# Nanobody mutations at the interface with a DUF3892 protein

The target is a DUF3892 domain-containing protein from Desulfosporosinus. Its site spans strands and loops that offer exposed backbone, hydrophobic side chains and lysines. All structures and outcomes here are computed, and none is measured.

Target: MGDYGIYKVRFNINHSKIREAQVYKIKDNTININESITMNRESIISKIYSHDSFVTLIKDPGGYLQKGAEVYIYQLCLEDYIKTEDNCIRTDYLGKLSEF

Starting nanobody: QVQLVESGGGLAKPGGSLRLSCVATGTIFNINIMGWYRQAPGKDRELVAEIDSGRIISYADSVKGRFTISRDDAKNAVYLQMSDLKSEDTAVYYCNIVLGSIVILGGGGNFYWGQGTRVTVSS

Predicted starting complex, target first:
């Protein structure tokens, strides 16, 4: 069971789903900033189903890196979406992350 | 100790260009992330551009296609080439670096900020 932080995302063309994410493995509330993983959407969903946890990584007003919101799978019309809140929209939604 | 020295700010007209520079000096080792942030009067500080160890670059939507970030690891420097400047680009621009590999989430021991350089875009 692993813990991961999503720092940046890359969307598909119409911005409805995340295609890839820049991800860090979290251990003891730390990350190794040199060891990012570009993880595709399918891998993120598979790992959540396997009981790995994902949170967003955000910078606070002082510019320091912190954990943000937990990422969940929401199923709508038999499709999985990754979201930090239930907004009943057929899109992925991870809040305000930078795109790479 | 680490010191960031920013330069290149000033006055520009709409459509003009400026090049910001930031040089890190002192006990410098293993710079992993370098970036530019800006803060306009009455607004929160926002990311403008960020470049990690030469692989992943991101830009704010408002500057894509107009600004270019680059880094020179031999000089411990990061640059921001600003083109097609607009009045909404008026802000104090801050350089940021992250040193070392291990970051404690919620901690600030690896993060360094410059004092800022002012950019004013007005007709």
């Amino acid at each position: 069971m692993g813990d991961y932080g999503i720092y940046k995302v890359r969307f598909n063309i119409n911005h409805s789903k995340i295609r890839e994410a820049q991800v860090y493995k979290i251990k003891d509330n730390t990350i190794n900033i040199n060891e990012s993983i570009t993880m595709n959407r399918e891998s993120i969903i598979s790992k959540i189903y396997s009981h790995d946890s994902f949170v967003t990584l955000i910078k606070d007003p002082g510019g320091y890196l912190q954990k943000g919101a937990e990422v969940y799978i929401y199923q709508l019309c038999l499709e999985d979406y990754i979201k930090t809140e239930d907004n009943c929209i057929r899109t992925d939604y991870l809040g305000k992350l930078s795109e790479f | 100790q680490v010191q960031l020295v920013e330069s290149g700010g000033g006055l520009a007209k709409p459509g003009g260009s400026l090049r910001l520079s930031c040089v890190a000096t002192g006990t410098i080792f293993n710079i992993n992330i370098m970036g530019w942030y800006r803060q306009a009067p009455g607004k929160d500080r926002e990311l403008v551009a960020e470049i990690d160890s030469g692989r992943i670059i991101s830009y704010a939507d408002s500057v894509k296609g107009r600004f270019t970030i680059s880094r020179d690891d031999a000089k411990n420097a990061v640059y921001l080439q600003m083109s097609d400047l607009k009045s909404e680009d008026t802000a104090v621009y801050y350089c940021n670096i992250v040193l070392g590999s291990i970051v404690i989430l919620g901690g600030g021991g690896n993060f360094y900020w410059g004092q800022g350089t002012r950019v004013t875009v007005s007709s």

Numbering is sequential along each chain, without an antibody scheme. Initially, the binder's CDR3 forms backbone hydrogen bonds with target N29, I31, I33 and L65, while CDR2 meets target Y7, K8, Q22, K59 and F100. Each variant is built on and compared with the incumbent, the best design so far.

## V to L at position 98, I to K at 102, G to L at 106

This variant scores below the starting design, which remains the incumbent. In CDR3, L98 gains packing against target I33, while K102 keeps target T30 but loses N32. Binder L106 touches target N29 in place of glycine's backbone hydrogen bond to target L65. That lost bond may matter, although no mutation is isolated.

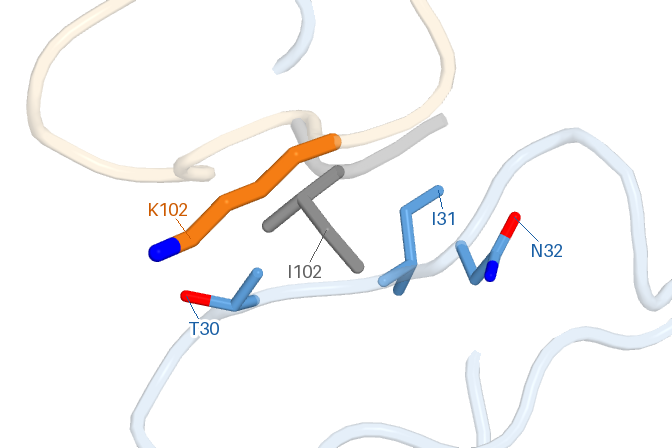
I to K at position 102 beside target T30, I31 and N32, with the old side chain gray, the new orange and target residues blue. Dashes in these pictures mark polar contacts in a single prediction; the discussion ignores those that don't recur across predictions.

## F to Y at position 111

Predicted binding is essentially unchanged, and the incumbent stays. The CDR3 ring still rests against target Y64, but trades packing on target L65 for a hydrogen bond to its backbone, plausibly an even exchange.

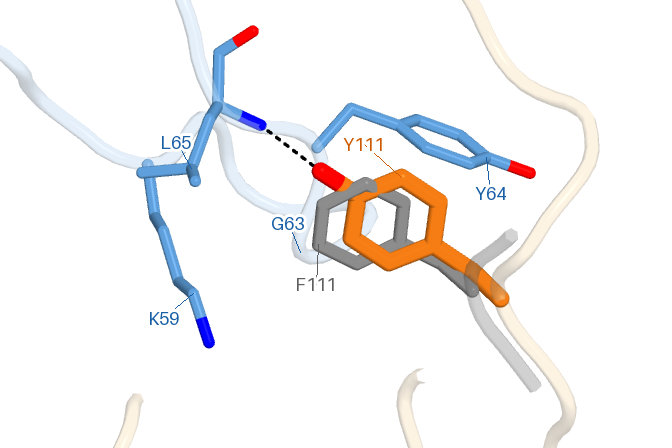
F to Y at position 111, near target Y64 and L65.

## E to D at position 50, V to A at 103, L to Y at 105

These mutations are predicted to impair binding severely and are discarded. No reliable pose emerges. In the incumbent, E50 of CDR2 bridges to target K8 and K59, while V103 and L105 of CDR3 cover hydrophobic residues including target I33, L57 and L65. A shorter acid, a smaller hydrophobe or a bulky phenol could each disturb that fit.

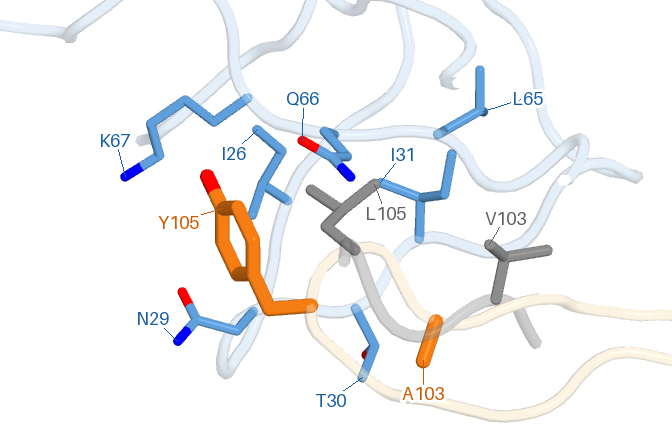
L to Y at position 105 and V to A at 103, near target I26, I31 and L65.

## S to E at position 58, Y to F at 59, G to A at 106

The variant scores below the incumbent and is dropped. In CDR2, E58 replaces serine's hydrogen bond to target K8 with a salt bridge, but binder E50 loses target K8 and Y7, suggesting that the acids compete for one lysine. Binder F59 makes no stable contact, and A106 preserves the backbone bond to target L65.

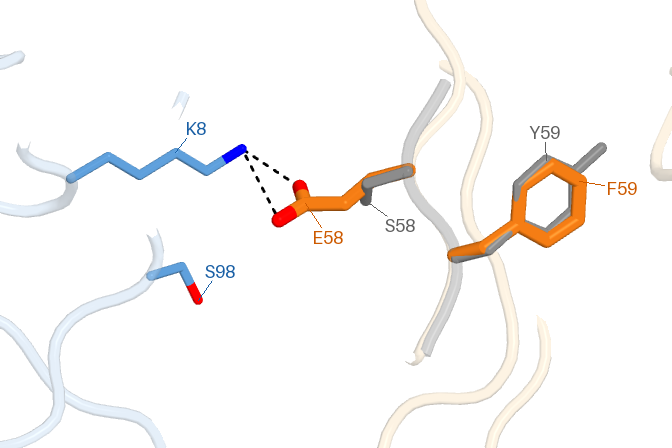
S to E at position 58 and Y to F at 59, near target K8 and S98, with the old binder superimposed on the new pose.

## N to Q at position 32, E to V at 50

Predicted binding diminishes sharply, so the incumbent stands. The variant cannot be placed reliably. Valine lacks the charge that binder E50 offers target K8 and K59, and the longer glutamine in CDR1 may disrupt a hydrogen bond to target N34.

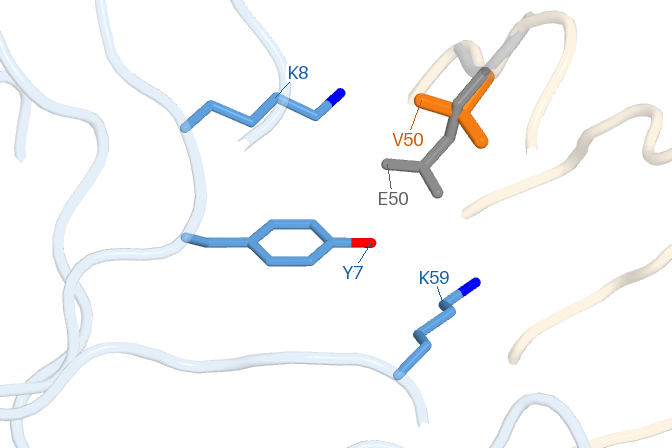
E to V at position 50, superimposed on the earlier pose beside target Y7, K8 and K59.

## I to D at position 102

This variant scores level with the incumbent and is not adopted. The CDR3 isoleucine lies against target T30 and N32, whereas aspartate only grazes them, so that packing appears dispensable. Binder N32 also gains a hydrogen bond to the backbone of target I33.

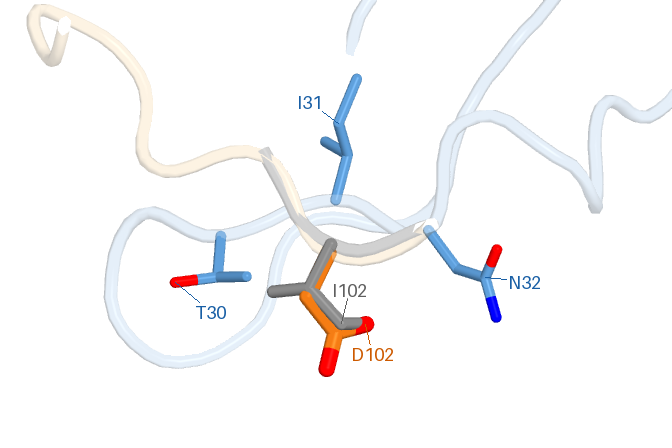
I to D at position 102, near target T30, I31 and N32.

## N to Y at position 32, E to F at 50, G to P at 100

The combination scores far below the incumbent and is rejected. Without a dependable pose, explanations are tentative. Binder F50 cannot form salt bridges, Y32 adds bulk near target I33, and P100 may restrict the CDR3 backbone.

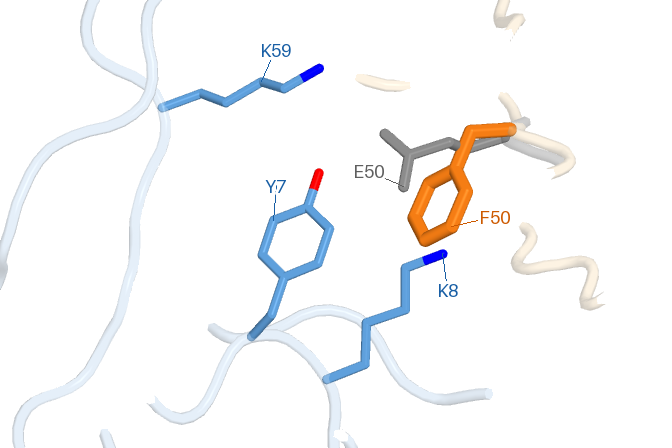
E to F at position 50, superimposed on the earlier pose beside target Y7, K8 and K59.

## S to G at position 101, F to Y at 111

This pair is predicted to improve binding and becomes the incumbent. In CDR3, G101 gives up serine's hydrogen bond to target N34 but retains backbone pairing with target I33. Binder Y111 again bonds to the backbone of target L65. Since tyrosine alone is neutral, the gain probably involves glycine, whose flexibility may ease the pairing, either independently or together with Y111.

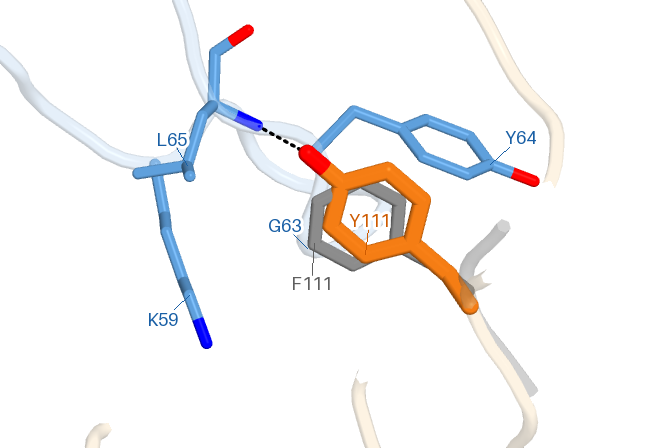
F to Y at position 111, among target K59, G63, Y64 and L65.

## Y to D at position 59, I to V at 102, I to L at 104

Together these are predicted to diminish binding, and none is kept. D59 in CDR2 only brushes target E99, as tyrosine does. In CDR3, V102 preserves isoleucine's contacts and L104 gains packing on target N29. Binder I56 loses target Q22, but other packing increases, so the contacts give no clear explanation.

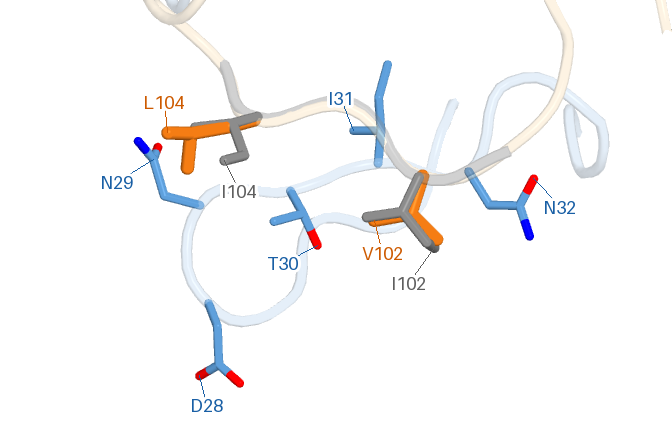
I to V at position 102 and I to L at 104, along target D28 through N32.

## Y to A at position 59, G to Y at 106

The variant scores below the incumbent and is set aside. Binder Y106 keeps the backbone bond to target L65, adds packing on target Q66 and K67, and bonds to the latter's backbone. Binder A59 remains peripheral. Losing glycine's flexibility or the CDR2 ring may carry a cost that these contacts do not reveal.

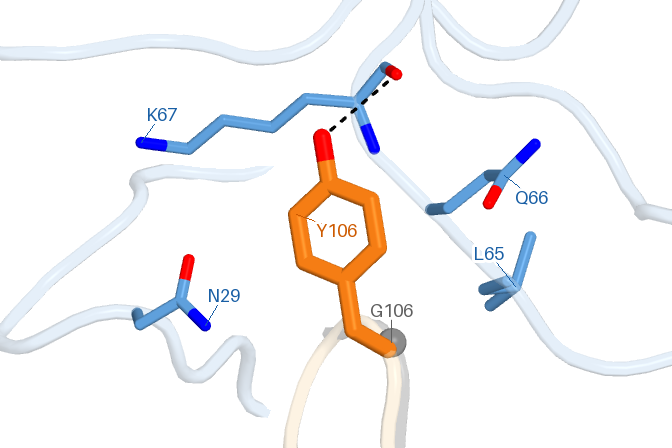
G to Y at position 106, near target L65, Q66 and K67.

## V to I at position 103, L to V at 105, Y to K at 111

This set is predicted to impair binding greatly, leaving the incumbent in place. Binder I103 stays paired with target I31, but the shorter V105 no longer reaches target I26, I31, L57 or L65. Binder K111 loses target Y64 and sits near the like charge of target K59. Both lost hydrophobic burial and repulsion are plausible causes.

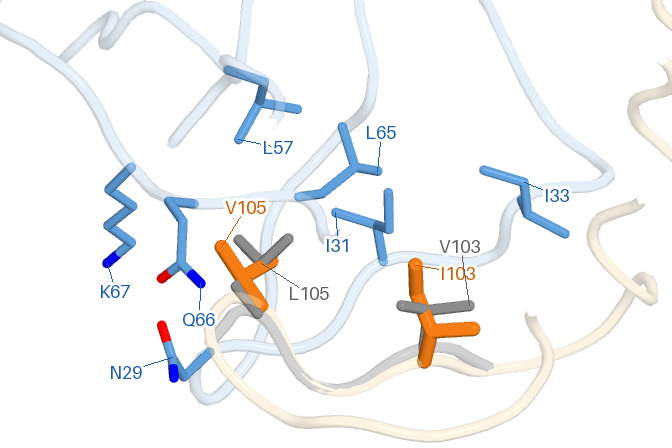
L to V at position 105 and V to I at 103, near target I31, I33, L57 and L65.

## V to I at position 98, L to F at 105

Little changes in predicted binding, and the incumbent is retained. Binder F105 keeps leucine's packing partners and adds target T30 and Q66, while losing one hydrogen bond to target N29. Binder I98 reaches target I33. The hydrophobic patch appears to accept a ring without clear benefit.

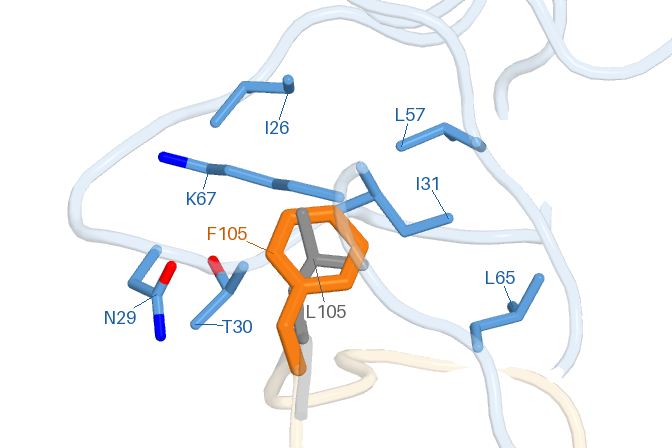
L to F at position 105, among target I26, I31, L57 and L65.

## I to A at position 57, V to I at 103, Y to L at 111

The result is comparable to the incumbent, which stays. A57 in CDR2 remains marginal to the interface, and I103 adds packing on target I33. Binder L111 loses the hydrogen bond to target L65 but lies against target G63 and Y64, suggesting that nonpolar packing can serve here.

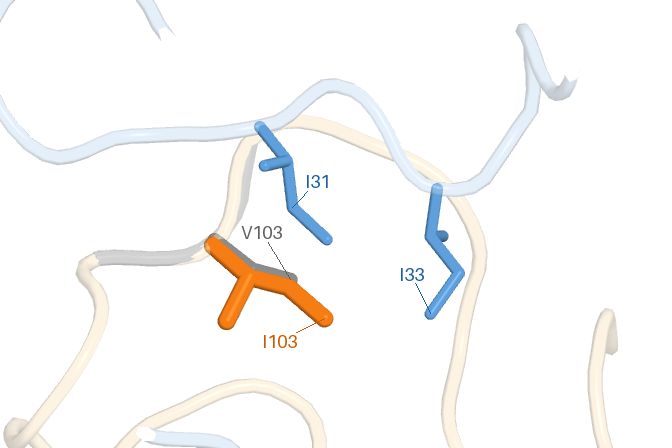
V to I at position 103, beside target I31 and I33.

## I to G at position 56

This mutation is predicted to impair binding and is not kept. Removing the CDR2 side chain eliminates packing against target Q22 and F100, and binder D52 loses its hydrogen bond to that glutamine. Isoleucine probably steadies this edge of the interface.

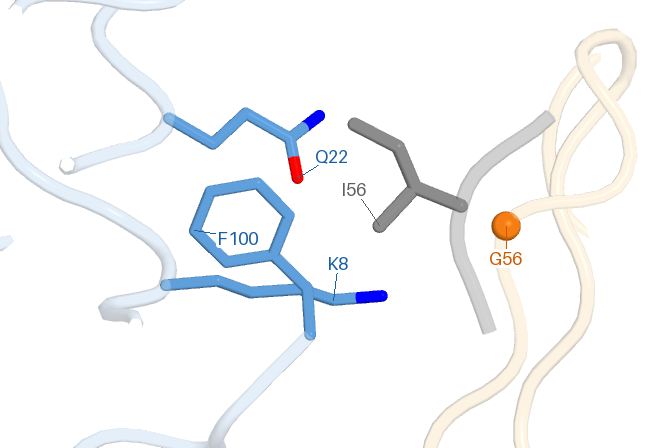
I to G at position 56, near target K8, Q22 and F100.

## G to S at position 108

Serine is predicted to boost binding and is carried forward. Where glycine scarcely reaches target Y64, the small CDR3 side chain settles against the ring, a plausible source of the gain. Binder E50 and V98 also gain packing on target K8 and I33, respectively, although framework W113 loses its hydrogen bond to target G62.

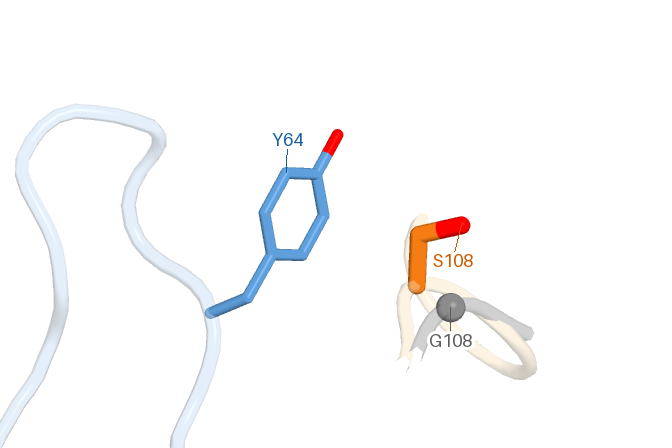
G to S at position 108, beside target Y64.

## E to K at position 50

The variant scores far below the incumbent and is discarded. No trustworthy pose is found. Glutamate hydrogen-bonds to target Y7 and pairs with target K8 and K59, whereas lysine would bring a third positive charge. This single mutation supports the inference that losing E50 also contributes to the earlier setbacks involving this position.

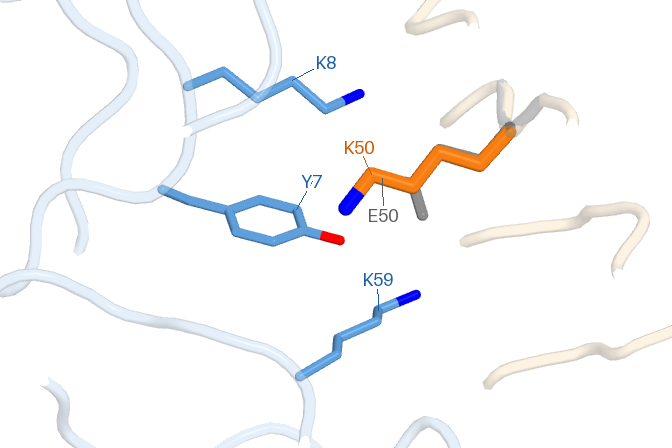
E to K at position 50, superimposed on the earlier pose beside target Y7, K8 and K59.

## V to L at position 98, I to D at 102, I to R at 104

These CDR3 mutations are predicted to improve binding, and all are adopted. Binder L98 maintains packing on target I33, D102 keeps target T30 but loses N32, and R104 remains peripheral, now skimming target D28. Arginine may suit that nearby acid, but no salt bridge appears. The contacts do not explain the gain, and no single mutation can be credited.

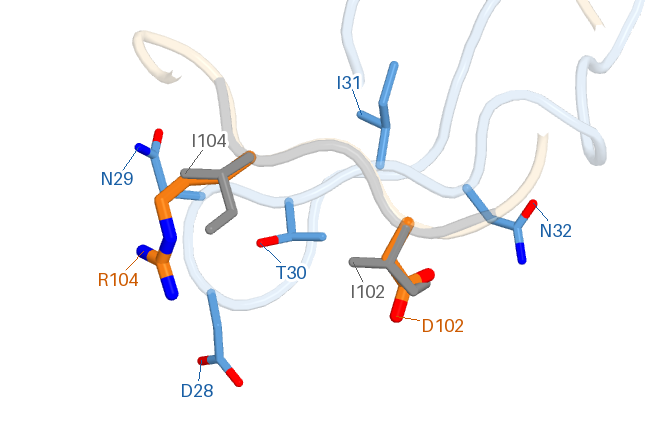
I to D at position 102 and I to R at 104, along target D28 through N32.

## What the predictions favor

The last incumbent is the best design overall and scores far above the start, with a confidently modelled interface. Its new residues, L98, G101, D102, R104, S108 and Y111, all lie in CDR3.

Final nanobody: QVQLVESGGGLAKPGGSLRLSCVATGTIFNINIMGWYRQAPGKDRELVAEIDSGRIISYADSVKGRFTISRDDAKNAVYLQMSDLKSEDTAVYYCNILLGGDVRLGGSGNYYWGQGTRVTVSS

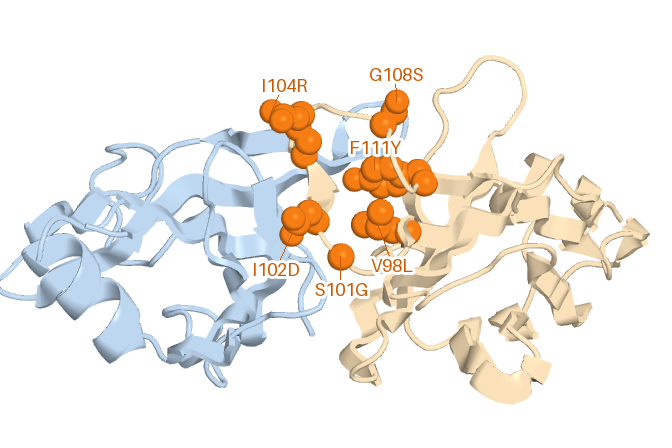
The final complex, with the target pale blue, the binder pale orange and side chains that differ from the start as orange spheres.

The predictions favor a binder whose backbone at 101, 103, 105 and 106 pairs with target I33, I31, N29 and L65. Position 105 calls for leucine or phenylalanine to reach the hydrophobic patch, while 103 accepts valine or isoleucine. Glycine is favored at 101 and 106, and serine at 108 joins an aromatic or nonpolar residue at 111 against target Y64. Positions 102 and 104 can carry charge.

In CDR2, the predictions favor glutamate at 50 between target K8 and K59, and isoleucine at 56 against target Q22 and F100. They argue most strongly against replacing E50, and also against stripping the side chain from 56. On evidence from combined mutations only, they disfavor a competing acid at 58, replacing Y59, shortening 105, enlarging 106 and placing a positive charge at 111.